Engineer: The target is a RES family NAD+ phosphorylase from Rhodospirillales: MALPPEYRGYRLESAFRVTRRPHADLSGEGARRVGGRWNSPGRPAVYLAESRALAVLEVLAHLDLDAQLVPADYVIMAVDFSAIEDVSGWMEDGPSLPPSDAACRAVGDAFLGSGRTFVLRLPSILVPRASNFLINPTHPLIAHVRIEPLEPFAFDRRLLRK

The starting design is an 85-residue minibinder: DEERERRRRVEEFFRLVRRAIENYRRARREHEERFPGSDSEEAEEELEEIEEDFDWAYQMIFVFFAPDLDDDDREEYRERRREAQ

Structure prediction before any mutation:
Amino acid sequence: MALPPEYRGYRLESAFRVTRRPHADLSGEGARRVGGRWNSPGRPAVYLAESRALAVLEVLAHLDLDAQLVPADYVIMAVDFSAIEDVSGWMEDGPSLPPSDAACRAVGDAFLGSGRTFVLRLPSILVPRASNFLINPTHPLIAHVRIEPLEPFAFDRRLLRK
Amino acid sequence: DEERERRRRVEEFFRLVRRAIENYRRARREHEERFPGSDSEEAEEELEEIEEDFDWAYQMIFVFFAPDLDDDDREEYRERRREAQ
Repeated sequence: MALPPEYRGYRLESAFRVTRRPHADLSGEGARRVGGRWNSPGRPAVYLAESRALAVLEVLAHLDLDAQLVPADYVIMAVDFSAIEDVSGWMEDGPSLPPSDAACRAVGDAFLGSGRTFVLRLPSILVPRASNFLINPTHPLIAHVRIEPLEPFAFDRRLLRK
Repeated sequence: DEERERRRRVEEFFRLVRRAIENYRRARREHEERFPGSDSEEAEEELEEIEEDFDWAYQMIFVFFAPDLDDDDREEYRERRREAQ
């Protein structure tokens, strides 16, 4: 018997974040302190992208600095989920893109507040049909996730504001 | 135990429900301040966005907590929605 279609599209082995080196961890402290697109302040959360390229685009979309002011300590944080045999059983698909930032935060807040599952797959607002992931770092499965050695990263000058 | 954790999740559910309603009411008040008595296209579009935001948030809160809710919880959830809108 063939595997159900949902298993073929749901496998999560690796996910990525481009961030400054001091923030390259799974604590979720930044999201706890100031919130994010998908969460209000108060609960930790980790934001990852489905690919290195998407992770780069996500950070670029929020940089509002001249090229000479961009910090030099960015890294690519590759997060490995492969030790979790059935991560798809602990993953939920979020809705299609909600109408507003407030709606996005409500979705993530409910996911984090329920605490039942580990990963919420969310649509990228930057790239159609691409996914980002919201990770609940207080879920027990966090102990089975591994951060690979951090990869120093510098933005190509052509990508930066002058 | 499991029953204590379920009760805690139900408490969290209603906390999020209350926050969604408070956010909706605040958005409606701010809308009236920006567009007092207005039925312009801009005013109507903003009101539609406010309604969509609330409908999304309210539904999503239910989806994540549904397994923990009994019939009384579900009825209260529906009643609070009707009262807010």

How does it sit?

Analyst: Two helices meet the target. From the second, Trp56, Met60, Phe64 and Phe65 cover a largely nonpolar stretch around the target's Pro95, Val107 and Ala110. The first adds Leu16 and salt bridges. All structures and binding changes here are computed, not measured.

Engineer: The first trial pairs F64Y with D68N. Binder Phe64 nestles against the target's Glu92, Ala110, Phe111 and Leu120, and Asp68 pairs with its Arg116. What is the effect?

Analyst: Very unfavourable: predicted binding suffers badly, and no reliable placement emerges. Burying a hydroxyl and neutralising the salt bridge could both contribute.

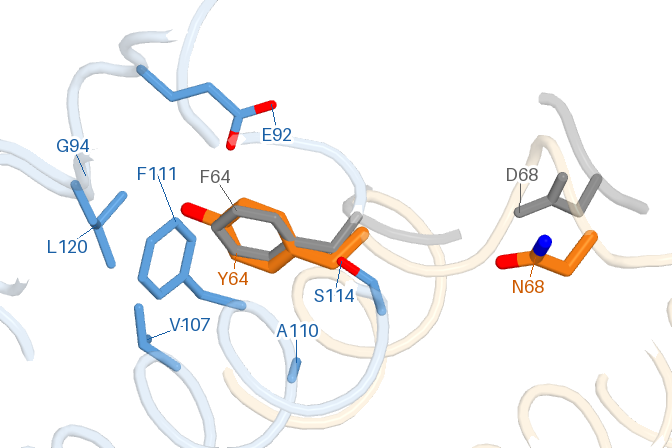
F64Y and D68N near target Ala110, Phe111 and Leu120, with old side chains gray, new ones orange and target residues blue. In every panel, a dashed line is a polar contact in that particular model; a bond that most other predictions lack is treated as absent in the text.

Engineer: Do M60A and F65H raise binding? Met60 touches the target's Pro95 and Val107, and Phe65 its Ala110, Gly113 and Ser114.

Analyst: They don't; they lower predicted binding. Ala60 keeps only Val107, His65 only Ser114, and binder Leu16 loses Ala110. Smaller or more polar side chains probably cover this surface less well.

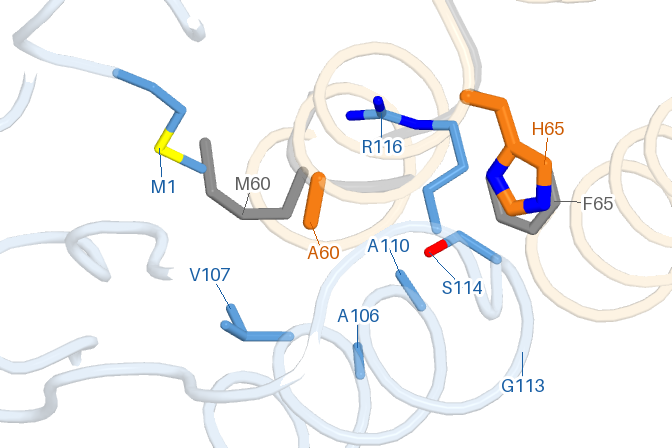
M60A and F65H beside target Val107, Ala110 and Ser114.

Engineer: Leu16 rests on the target's Asp109 and Ala110, and Phe64 reaches its Phe111. Are L16A and F64R tolerated?

Analyst: No, much of the predicted affinity is lost. The pose becomes uncertain, plausibly because one replacement removes packing while the other puts charge into a greasy site.

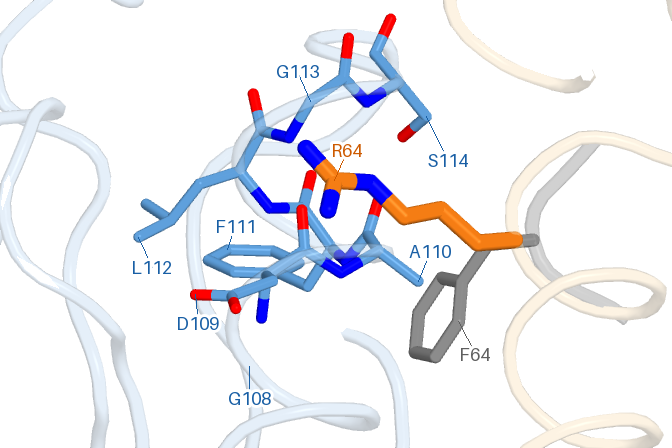
F64R near target Ala110 and Phe111, with the variant overlaid on the earlier pose.

Engineer: Would W56D with A57G disrupt binding? Trp56 lies against the target's Pro95, Pro98, Pro99 and Ala103, while Ala57 grazes its Ala106.

Analyst: Yes, modelled binding is severely disrupted. Neither new residue holds a lasting contact. Aspartate lacks the broad ring that suits prolines, and glycine may loosen the helix.

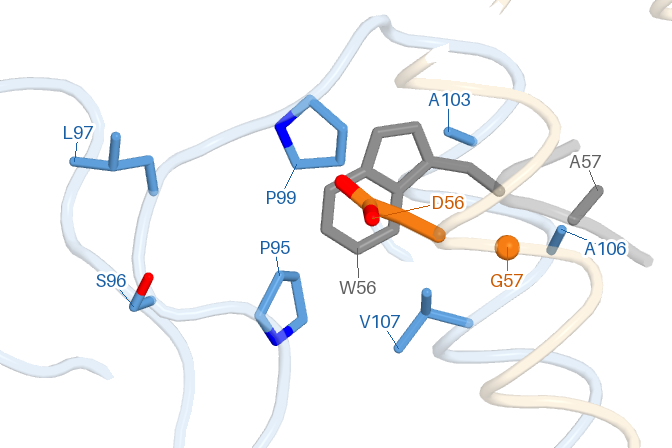
W56D and A57G facing target Pro95, Pro99, Ala103 and Ala106.

Engineer: Arg19 forms a salt bridge with the target's Asp109, and Phe64 contacts its Phe111 and Leu120. Does R19N with F64Y outperform the running best?

Analyst: No, it is predicted to underperform by far. Asn19 loses the bridge. Tyr64 keeps Glu92, Ala110 and Phe111 but drops Leu120 and a backbone hydrogen bond involving target Arg116, while binder Arg9 settles on target Ser114. Both tyrosine variants fare poorly, though each carries a second replacement.

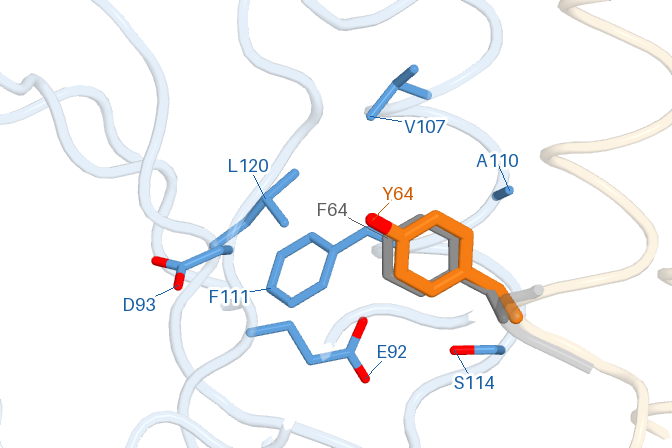
F64Y among target Glu92, Ala110, Phe111 and Leu120.

Engineer: Does binding rise after R9Y and R19K? Arg9 just brushes the target's Ser114, and Arg19 pairs with its Asp109.

Analyst: No, predicted binding stays about flat, so neither is kept. Lys19 retains the bridge and hydrogen-bonds to target Ser40; Tyr9 leans on target Ser114 and Arg116. Either positive side chain seems to serve at 19, and the added contacts bring no evident gain.

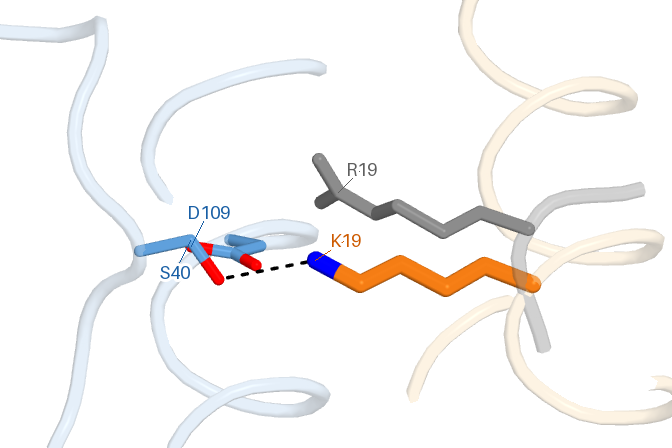
R19K beside target Ser40 and Asp109.

Engineer: Characterise D53L with W56L. Asp53 touches the target's Pro99 and hydrogen-bonds to its Ser100, and Trp56 covers the neighbouring prolines.

Analyst: Unfavourable: computed binding drops steeply, with no dependable pose. Leucine cannot supply Asp53's hydrogen bond and offers less surface than tryptophan, so either loss may matter.

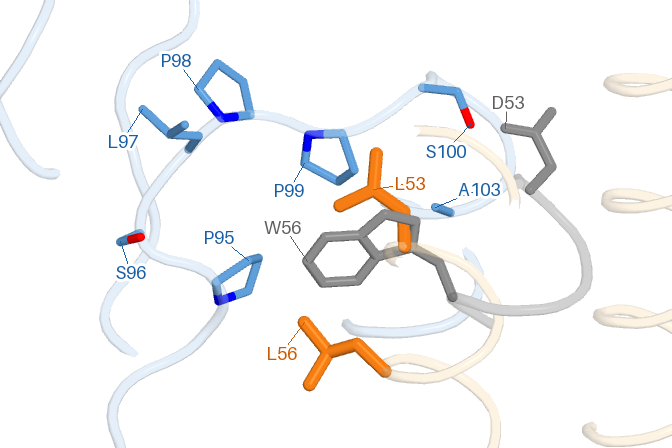
D53L and W56L near target Pro95, Pro99, Ser100 and Ala103.

Engineer: Phe64 and Phe65 share the target's Ala110, reaching its Leu120 and Ser114 respectively. Do F64W and F65D raise binding?

Analyst: They don't; they lower it sharply in the prediction, and the placement is unreliable. Tryptophan may be too bulky, and aspartate is probably a poor cover for alanine and glycine.

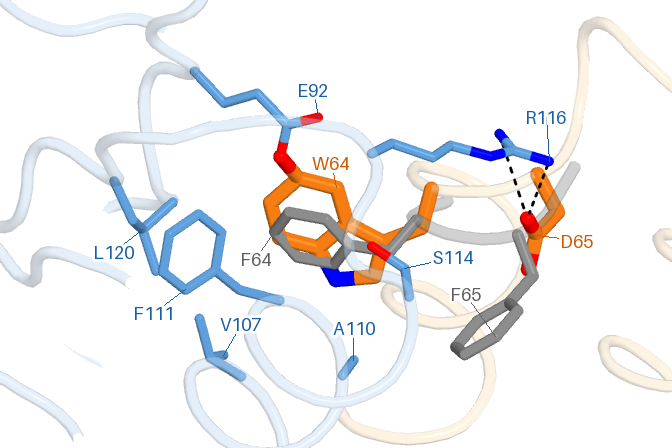
F64W and F65D near target Ala110, Phe111, Ser114 and Leu120.

Engineer: Are Q59R and V63H tolerated? Neither Gln59 nor Val63, both on the second helix, consistently touches the target.

Analyst: Yes, and predicted affinity even improves, making this the running best. His63 hydrogen-bonds to target Glu92, while Arg59 finds no regular partner. A polar contact added beside intact packing may explain it, but neither replacement is tested alone.

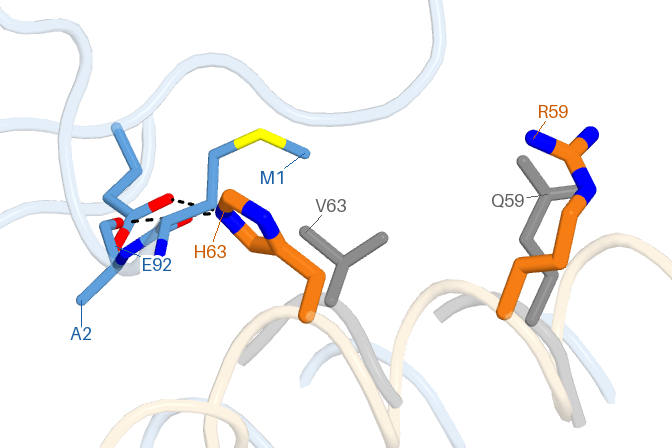
Q59R and V63H with target Met1, Ala2 and Glu92.

Engineer: On that design, would F65L with P67S disrupt binding? Phe65 spans the target's Ala110, Gly113 and Ser114, and Pro67 rests against its Arg116.

Analyst: Yes, modelled binding weakens. Leu65 loses Gly113, and binder Asp53 loses a hydrogen bond to the backbone of target Ser100. Ser67 hydrogen-bonds to Arg116, and binder Arg8 to the backbone of Gly113 and Ser114, but these apparently cannot compensate.

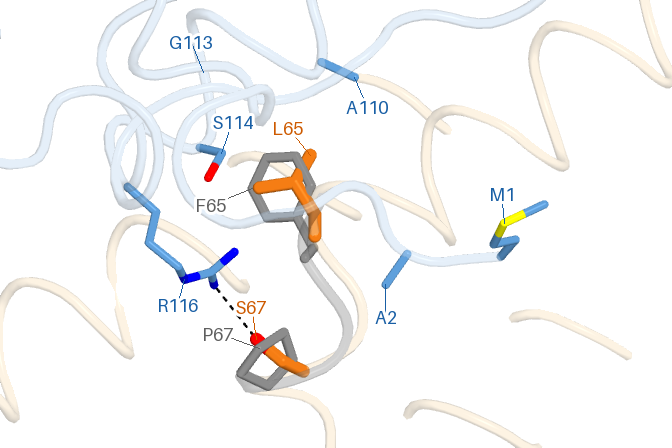
F65L and P67S beside target Ala110, Gly113, Ser114 and Arg116.

Engineer: Arg9 sits near the target's like-charged Arg116, and Ala57 skims its Ala106. Does R9E with A57E outperform the running best?

Analyst: No, it falls far short in the prediction, without a trustworthy pose. Glu9 should ease the repulsion, so I suspect Glu57, which brings bulk and charge to a close nonpolar surface.

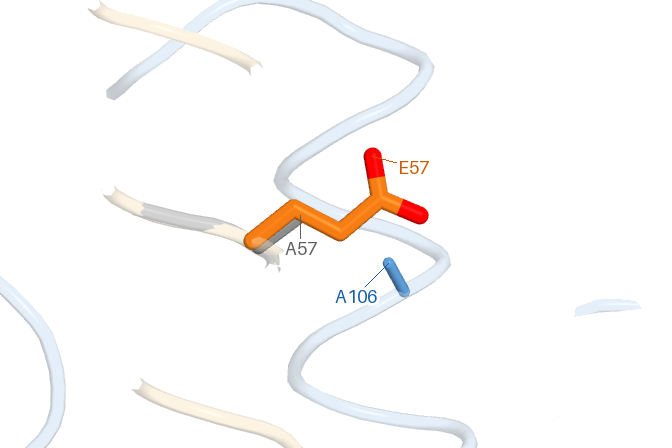
A57E opposite target Ala106.

Engineer: Does binding rise after F65M and D68M? Phe65 covers the target's Ala110, Gly113 and Ser114, and Asp68 pairs with its Arg116.

Analyst: No, predicted binding falls a long way. Met65 keeps only Ala110, and Met68 merely grazes Ser114. Losing both the flat ring and the salt bridge probably loosens this end.

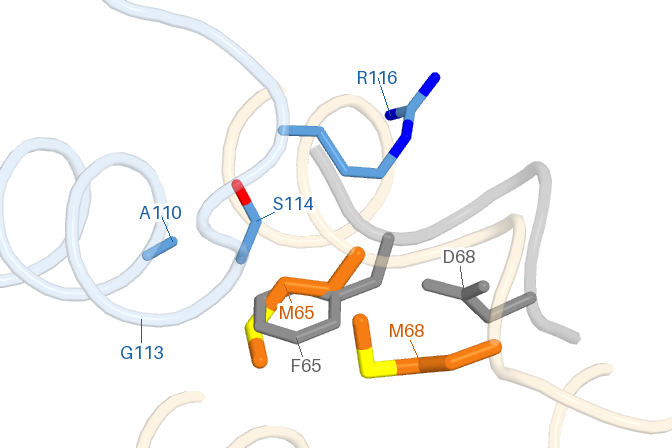
F65M and D68M near target Ala110, Gly113, Ser114 and Arg116.

Engineer: What is the effect of E12D with E52A? Glu12 pairs with the target's Arg43, and Glu52 has no consistent contact.

Analyst: Favourable: predicted binding improves, and this becomes the running best. Asp12 keeps the bridge, and Ala52 lightly touches target Pro95. These small contact changes don't clearly explain the gain.

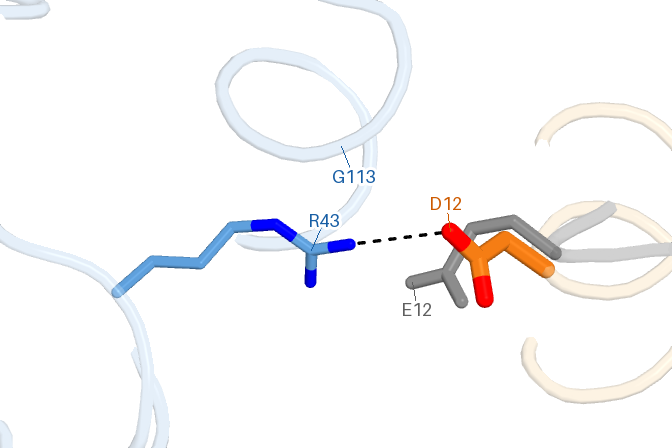
E12D with target Arg43 and Gly113.

Engineer: From there, do D53Y and A57V raise binding? Asp53 hydrogen-bonds to the target's Ser100, including its backbone, and Ala57 now rests on its Ala103.

Analyst: They don't; predicted binding is much lower. Tyr53 meets target Pro95, Leu97, Pro99 and Ala103 and hydrogen-bonds to the Cys104 backbone. Val57 touches target Val107, and binder Phe54 gains Ala103. But the Ser100 bonds vanish, binder Trp56 loses Pro99 and Ala103, and Asp12 loses its bridge. The extra bulk seems to push the binder out of position.

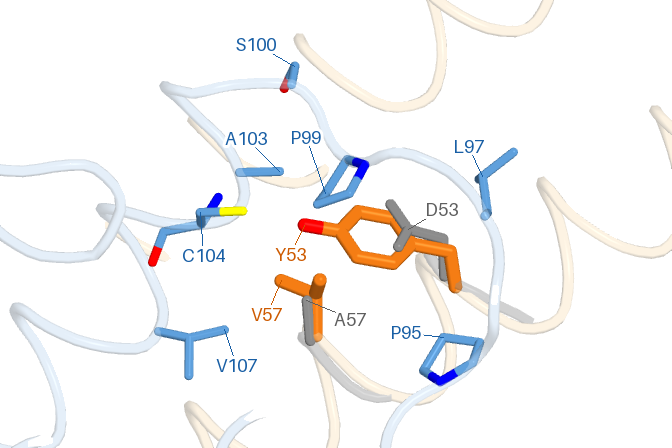
D53Y and A57V near target Pro99, Ser100, Ala103 and Val107, with the old binder overlaid on the new pose.

Engineer: Is D53Y tolerated alongside M60R? Asp53 holds the target's Ser100, and Met60 now lies against its Trp90 and Val107.

Analyst: No, predicted affinity is greatly reduced, and no convincing pose remains. Tyrosine probably forfeits the Ser100 bonds again, while arginine brings charge to a nonpolar patch.

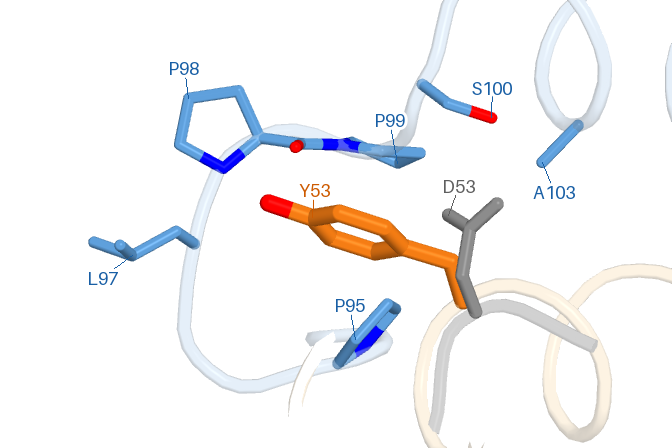
D53Y near target Pro95, Pro99 and Ser100, with the variant overlaid on the earlier pose.

Engineer: Which design is best overall?

Analyst: The one carrying E12D, E52A, Q59R and V63H: DEERERRRRVEDFFRLVRRAIENYRRARREHEERFPGSDSEEAEEELEEIEADFDWAYRMIFHFFAPDLDDDDREEYRERRREAQ

It is predicted to bind far better than the start, with a confident interface. Its His63 now touches the target's Pro4 and hydrogen-bonds to its Tyr7, instead of Glu92.

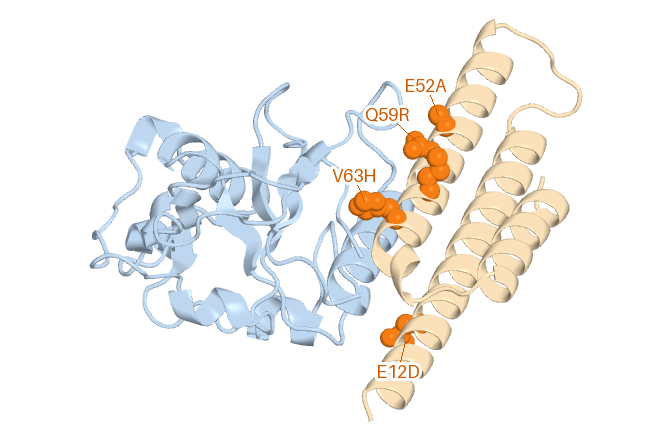
The final complex, target pale blue and binder pale orange, with side chains that differ from the start as orange spheres.

Engineer: What does this target want from a binder?

Analyst: The predictions favor a nonpolar core: Trp56 on the target's prolines, Met60 on its Trp90 and Val107, Phe64 against its Phe111 and Leu120, and Phe65 and Leu16 over its Ala110, with a small residue at 57.

Around that core, they favor Asp53 for target Ser100, acidic residues at 12 and 68 for target Arg43 and Arg116, a positive residue at 19 for target Asp109, and possibly histidine at 63. They disfavor charging or shrinking the core, replacing either phenylalanine, adding bulk at 53 or 57, and giving up salt bridges. Because replacements come in pairs, each position's preference remains an inference.